The target is an archease domain-containing protein from an unclassified Candidatus Omnitrophota bacterium, and the sequence may represent one domain of it.

Target sequence: MKPYELIDHTADIGIKVYGKDLAELFKNAAFAMFDIIADLSSLKNSVTVDIKKDAPNSEELLVAWLDELLYNFYTKGLIFSQFEIVDLNDSHITAKAFGRHIGENRSRLKTEIKAVTYHELKIENKNNIWQTQLIFDV

Starting design, a 77-residue minibinder: QKKRRSFDYELLSSFIVEVEDGGKVYPVDAFLLFVDKDGKEYLDFFFKAANYHGLSKEAKKELRKLAEKIAKKILSQ

In silico complex, binder last:
């Protein structure tokens, strides 16, 4: 199953993300966001960041998850390509993000994502496939 | 040897900006960034999603304006 696909959107970058369960959906969303930000091919991960977030529902939790990763990108120069979900429910995530300092790999940077938005965000299970749209401000 | 910036962004400071929207005050975490992209140098912000994502367009404009005032004070010290 394809982890994500670009969708037609007029002003920003939109994707549709899929997963066999909520954990895979969250991992695929994070991978997609960084695949938009940078060329992830053949990069060797050397840094692990532990992430714990709480939110009132799974949509807000997804935004909080992606926002924390984006915070690490802007403030610490980290890009992430692999993720481990330790614990996940509708209101809590504990996870590990595996990545690296972008460092001398600045030429791999592609698209600047300024923010994760709630626009058209609805996590749904259709035919045993978890899915949602995500719209990024660029 | 030639020194090169290892990343397009460098965190300069962080602070909370209180912005009003619909008669309510929201504290937003702001991160002041020095940006160096292809020889262009400028300042920008990353705002955490908490209390930011639900702001009106008008409140987001005011938030940036307030953050710029705070940044100006910080950088003039």
């Amino acid at each position: 199953m394809k982890p994500y696909e670009l969708i037609d959107h007029t002003a920003d970058i939109g994707i549709k993300v899929y997963g066999k369960d909520l954990a895979e959906l969250f991992k695929n969303a994070a991978f997609a966001m960084f695949d938009i930000i940078a060329d992830l091919s053949s990069l060797k991960n050397s840094v692990t960041v532990d992430i714990k977030k709480d939110a009132p529902n799974s949509e807000e939790l997804l935004v909080a998850w992606l926002d924390e990763l984006l915070y690490n990108f802007y403030t610490k120069g980290l890009i992430f390509s692999q993720f481990e979900i330790v614990d996940l429910n509708d209101s809590h995530i504990t996870a590990k993000a595996f990545g690296r300092h972008i460092g001398e790999n600045r030429s791999r940077l592609k698209t600047e994502i300024k923010a994760v938005t709630y626009h058209e965000l609805k996590i749904e299970n259709k035919n045993n496939i978890w899915q949602t749209q995500l719209i990024f401000d660029v | 040897q030639k020194k090169r910036r290892s990343f397009d962004y460098e965190l300069l400071s962080s602070f909370i900006v209180e912005v009003e929207d619909g008669g309510k005050v929201y504290p937003v975490d702001a991160f002041l960034l020095f940006v160096d992209k292809d020889g262009k140098e400028y300042l920008d912000f990353f705002f955490k999603a908490a209390n930011y994502h639900g702001l009106s367009k008008e409140a987001k404009k005011e938030l940036r304006k307030l953050a710029e005032k705070i940044a100006k004070k910080i950088l003039s010290q």

The site centres on a helical stretch of the target, from Val63 to Thr75, and a neighbouring segment from Arg106 to Tyr118. Its surface mixes aromatic side chains (Tyr71, Phe73, Tyr74) with acidic ones (Asp67, Glu68, Glu112) and basic ones (Lys53, Arg106, Lys114). The binder faces it with three strands and a helix. All structures and outcomes here are computed, not measured.

Each trial makes one substitution in the running best, which is initially the starting design, and is judged against it.

## Trial 1: L33V

Binder Leu33, in strand 2, rests against target Tyr74. With valine in its place, predicted affinity falls sharply. No reliable bound arrangement emerges, so the new contacts are unknown. Valine is shorter and branches next to the backbone, and it may fail to reach the ring.

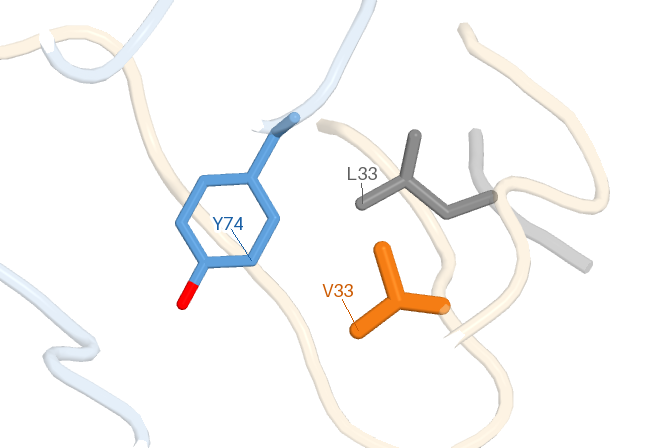
L33V beside target Tyr74, with the old side chain in gray, the new one in orange and the target in blue. These views use one predicted model apiece and draw its polar contacts as dashes; some don't hold up in repeat predictions, and the text doesn't count them.

## Trial 2: L33M

The same leucine, lying against target Tyr74, now becomes methionine. The result is predicted to bind more loosely than the running best. Met33 still reaches Tyr74, so contact alone is not enough. Leucine's compact, branched tip probably fits the ring better than a flexible chain.

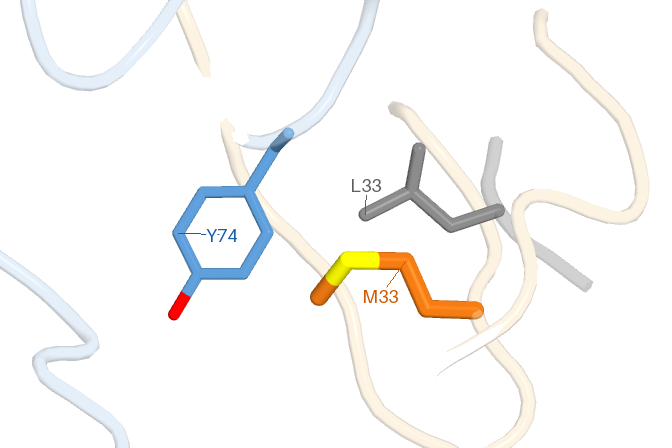
L33M beside target Tyr74.

## Trial 3: A49L

Binder Ala49 sits in the loop after strand 3 and has no persistent contact with the target. After A49L, predicted binding is essentially unchanged. Leu49 only grazes target Asp67, and a hydrocarbon side chain presumably has little to offer a carboxylate. Alanine stays.

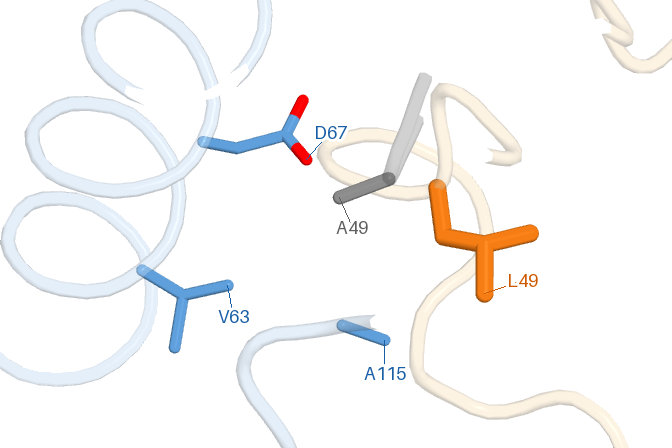
A49L with target Val63, Asp67 and Ala115.

## Trial 4: K48Y

Binder Lys48, in strand 3, lies against target Asp67 and Tyr71 and forms a salt bridge with Glu68, but also sits near the positive charge of target Lys53. The predicted outcome of K48Y is a gain of affinity. Tyr48 hydrogen-bonds to both Lys53 and Glu68 and keeps the contact with Tyr71. A neutral hydroxyl can donate and accept hydrogen bonds, which likely suits this patch of mixed charge well enough to outweigh the lost salt bridge. K48Y is carried forward into the running best.

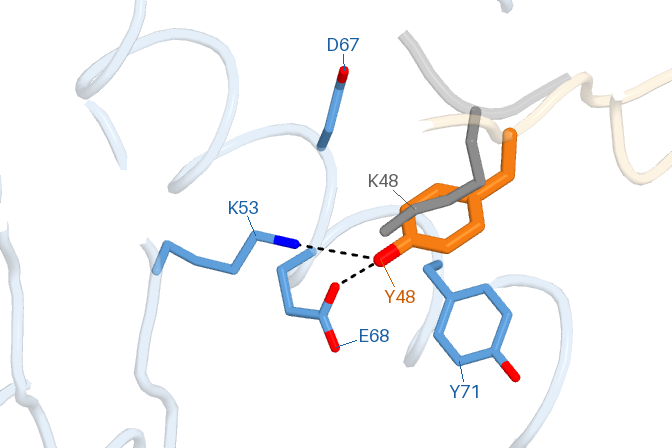
K48Y with target Lys53, Asp67, Glu68 and Tyr71.

## Trial 5: F31D

Binder Phe31, in strand 2, presses against target Tyr71 and Thr75. F31D is predicted to weaken binding greatly, and the variant has no dependable placement on the target. Aspartate probably removes a useful nonpolar surface while putting a charge where neither target residue can balance it.

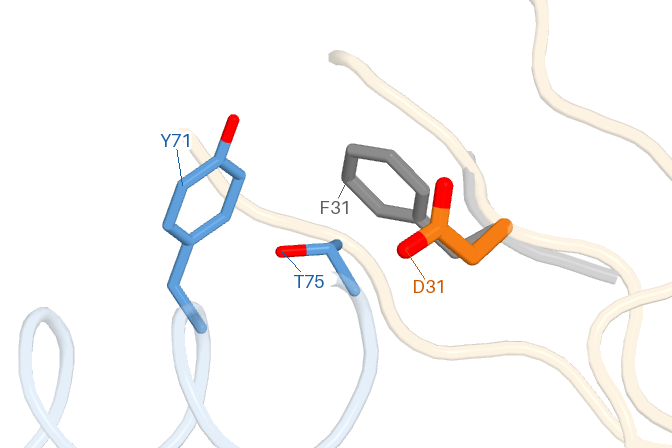
F31D laid onto the earlier design's pose, with target Tyr71 and Thr75.

## Trial 6: Y9F

Binder Tyr9, in strand 1, nestles among target Phe73, Tyr74, Ile102 and Leu109. It hydrogen-bonds to the backbone of Phe73 and, through its own backbone, to Arg106. With phenylalanine here, predicted affinity stays level. Phe9 loses the bond to Phe73 but keeps everything else, suggesting that the hydroxyl adds little to what the ring and backbone provide. Tyrosine is retained.

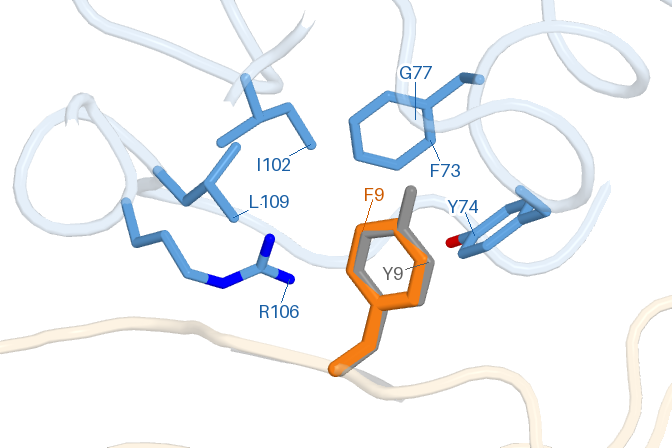
Y9F with target Phe73, Tyr74, Gly77, Ile102, Arg106 and Leu109.

## Trial 7: I16T

Binder Ile16, in strand 1, makes no lasting contact with the target. The threonine variant is predicted to bind about as tightly as the running best. Thr16 is likewise out of contact, and its branched shape probably suits the strand much as isoleucine's does. The substitution is not kept.

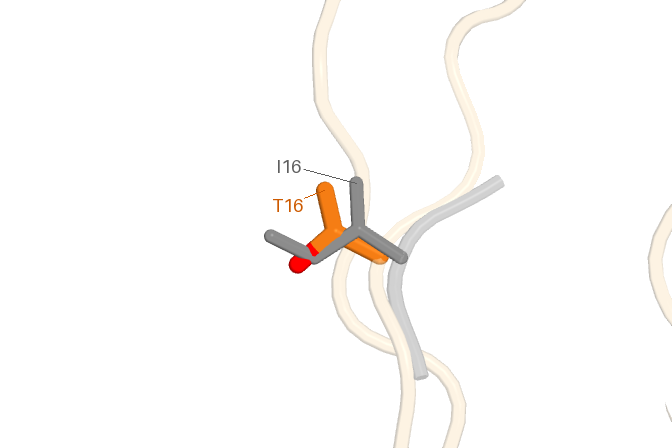
I16T, with no target residue close enough to be drawn.

## Trial 8: F31Y

Binder Phe31, against target Tyr71 and Thr75, now gains a hydroxyl. Binding after F31Y is expected to be about the same. Tyr31 touches the same residues, so the shared six-membered ring seems to do the work. Phenylalanine remains.

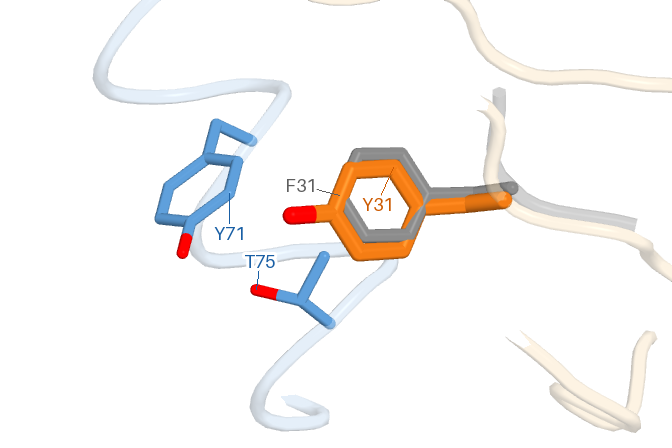
F31Y with target Tyr71 and Thr75.

## Trial 9: V35R

Binder Val35, in strand 2, brushes target Glu112. The predicted outcome of V35R is a large loss of affinity. Arg35 looks well connected: it forms a salt bridge with Glu112, hydrogen-bonds to Tyr74 and lies against Lys114. However, binder Tyr42 loses its hydrogen bond to Glu112, and binder Asp44 is no longer near that residue. The bulky arginine may disturb this polar cluster while bringing positive charge close to Lys114, though the contacts do not fully explain so large a loss.

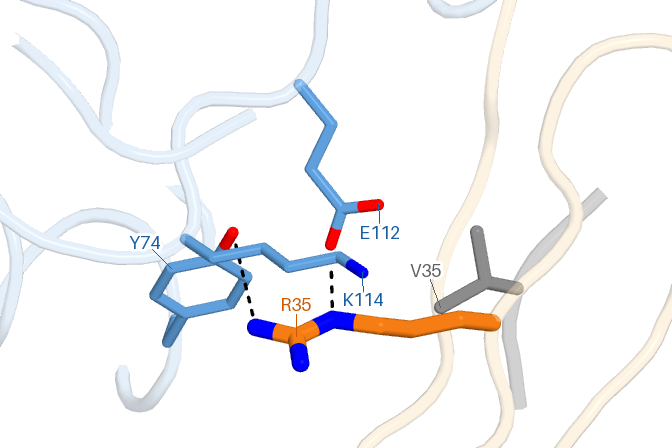
V35R with target Tyr74, Glu112 and Lys114.

## Trial 10: D8Q

Binder Asp8, in strand 1, lies against target Arg106 and forms a salt bridge with it. D8Q is predicted to weaken binding. Gln8 stays against the arginine and hydrogen-bonds to its backbone, but a neutral amide apparently cannot make up for the lost charge pair.

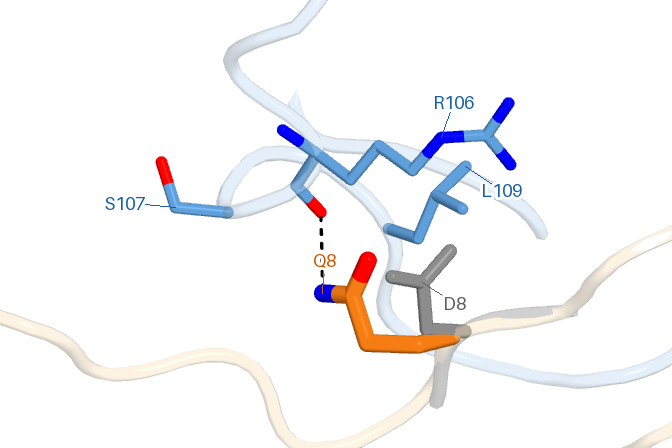
D8Q with target Arg106, Ser107 and Leu109.

## Trial 11: F7M

Binder Phe7, in strand 1, contacts target Phe73 and the loop from Leu109 to Glu112. With methionine here, predicted affinity drops steeply. Met7 keeps the loop contacts but no longer touches Phe73. The broad, rigid ring probably bridges helix and loop in a way that a slender chain cannot.

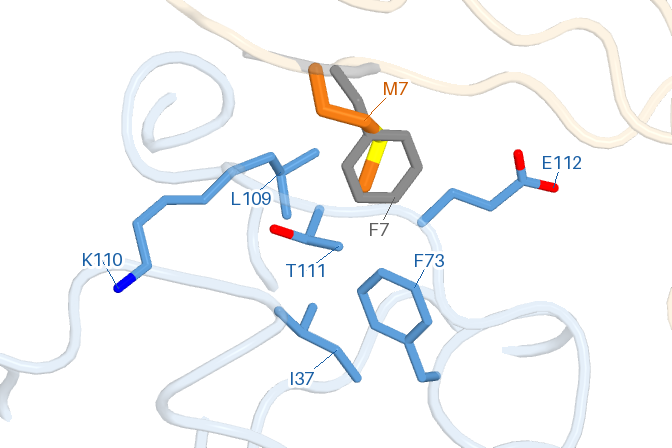
F7M with target Ile37, Phe73 and Leu109 through Glu112.

## Trial 12: F31W

Binder Phe31, the partner of target Tyr71 and Thr75, is replaced by tryptophan. The result is predicted to bind far more loosely than the running best, and its position on the target is uncertain. Since tyrosine is tolerated and aspartate is not, this spot appears to need a ring, but the fused rings of tryptophan may be too wide.

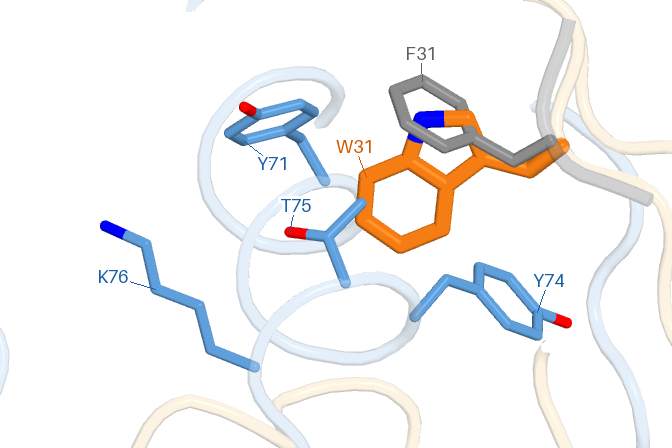
F31W laid onto the earlier design's pose, with target Tyr71, Tyr74, Thr75 and Lys76.

## Trial 13: D44T

Binder Asp44, in strand 3, forms a salt bridge with target Lys114 while sitting near the negatively charged Glu112. After D44T, predicted binding is reduced. Thr44 makes only a glancing contact with Glu112, and both the repulsion and the salt bridge disappear. The attraction to Lys114 is evidently worth more than the repulsion costs, if these contacts are the cause.

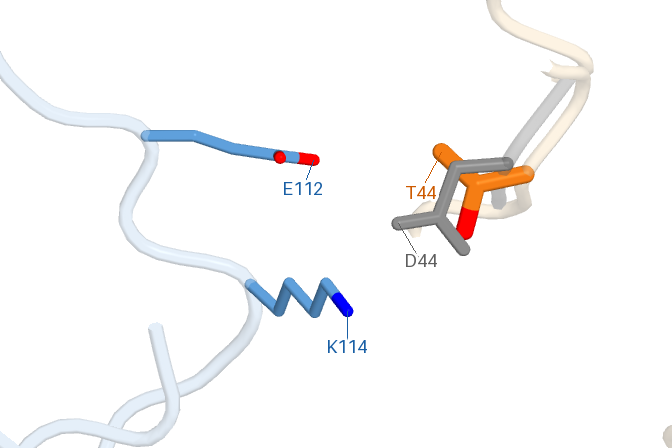
D44T with target Glu112 and Lys114.

## Trial 14: H53W

Binder His53, in helix 1, sits against target Val63, Asp67 and Tyr118, and hydrogen-bonds to Asp67 and the backbone of Val116. The predicted outcome of H53W is a loss of affinity. Trp53 keeps Tyr118 but otherwise shifts to Ala55, Pro56, Glu60 and Ala64, while binder Tyr48 gains packing against Glu68. The larger ring likely cannot occupy histidine's niche, and the new contacts do not seem to repay the lost hydrogen bonds.

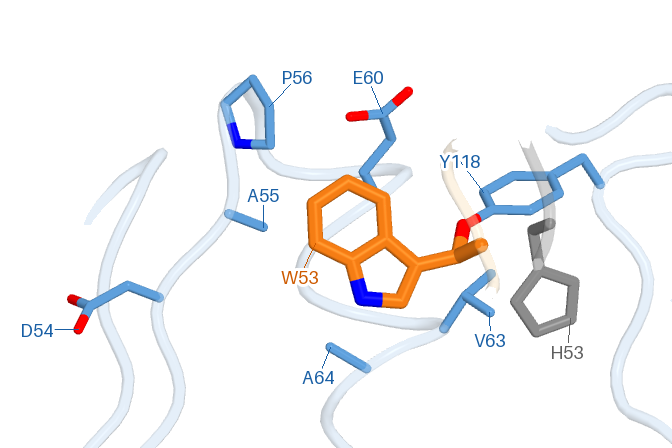
H53W with target Asp54, Ala55, Pro56, Glu60, Val63, Ala64 and Tyr118.

## Trial 15: A49G

Binder Ala49, the loop residue with no persistent target contact, now loses its methyl group. A49G is predicted to strengthen binding greatly. The backbone of Gly49 hydrogen-bonds to target Asp67, and neighbouring binder Tyr48 settles against Asp67 and Glu68. Because leucine here makes little difference, side-chain bulk alone is an unlikely explanation. Glycine more probably lets the loop adopt backbone angles that are unfavorable for both alanine and leucine. A49G joins K48Y in the running best.

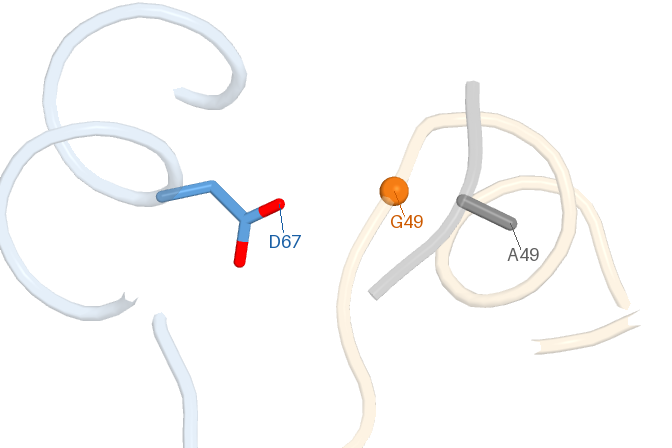
A49G beside target Asp67.

## Trial 16: L11K

Binder Leu11, in strand 1, lightly touches target Tyr74 and Thr75. With lysine here, predicted affinity goes down. Lys11 lies against Thr75 but loses Tyr74. The contacts give no clear explanation, although a charge with no partner may be costly beside these uncharged residues.

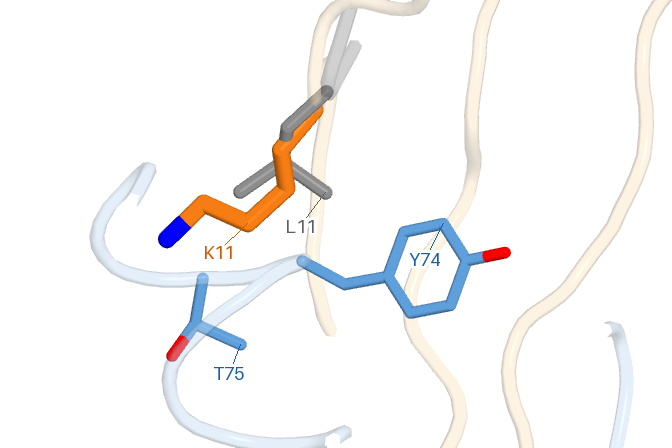
L11K with target Tyr74 and Thr75.

## Trial 17: F47E

Binder Phe47, in strand 3, has only marginal contact with target Asp67. The glutamate variant is predicted to bind far more loosely than the running best, and no trustworthy complex is obtained. So slight a contact hardly accounts for this. Phe47 may support the binder's own fold, and an added negative charge could also repel Asp67.

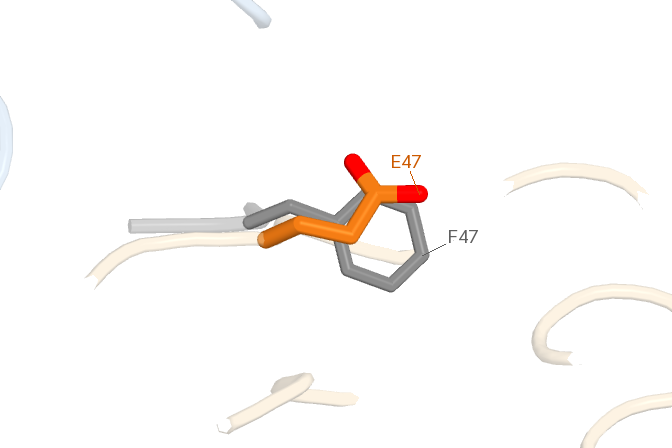
F47E, with no target residue close enough to be drawn.

## The best design

The overall best carries K48Y and A49G. It is predicted to bind far more strongly than the starting design, and its interface is modelled with confidence.

Final sequence: QKKRRSFDYELLSSFIVEVEDGGKVYPVDAFLLFVDKDGKEYLDFFFYGANYHGLSKEAKKELRKLAEKIAKKILSQ

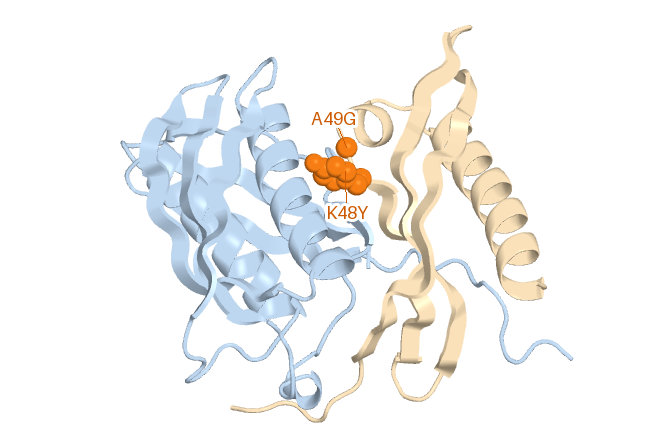
The final complex, with the target in pale blue, the binder in pale orange and the side chains that differ from the start as orange spheres.

## What the target wants

The predictions favor a well-fitted nonpolar face against the target's aromatic residues. On the binder, this means phenylalanine at position 7 to reach target Phe73, phenylalanine or tyrosine at 9 and 31, and leucine at 33 against target Tyr74. Binder Phe46 also covers target Leu70, Tyr71 and Tyr74, though it is untested.

Around that face, the predictions favor matched polar partners: binder Asp8 for target Arg106, Asp44 for Lys114, and His53 for Asp67. Both predicted gains come near target Asp67 and Glu68, from a neutral, hydrogen-bonding tyrosine at binder position 48 and a glycine at 49 that offers its backbone.

The predictions disfavor tryptophan at binder positions 31 and 53, methionine at 7 and 33, valine at 33, and removal of the charges at 8 and 44. They also disfavor putting lysine at 11, aspartate at 31, arginine at 35 or glutamate at 47, even where the original residue hardly meets the target or the new one forms a salt bridge.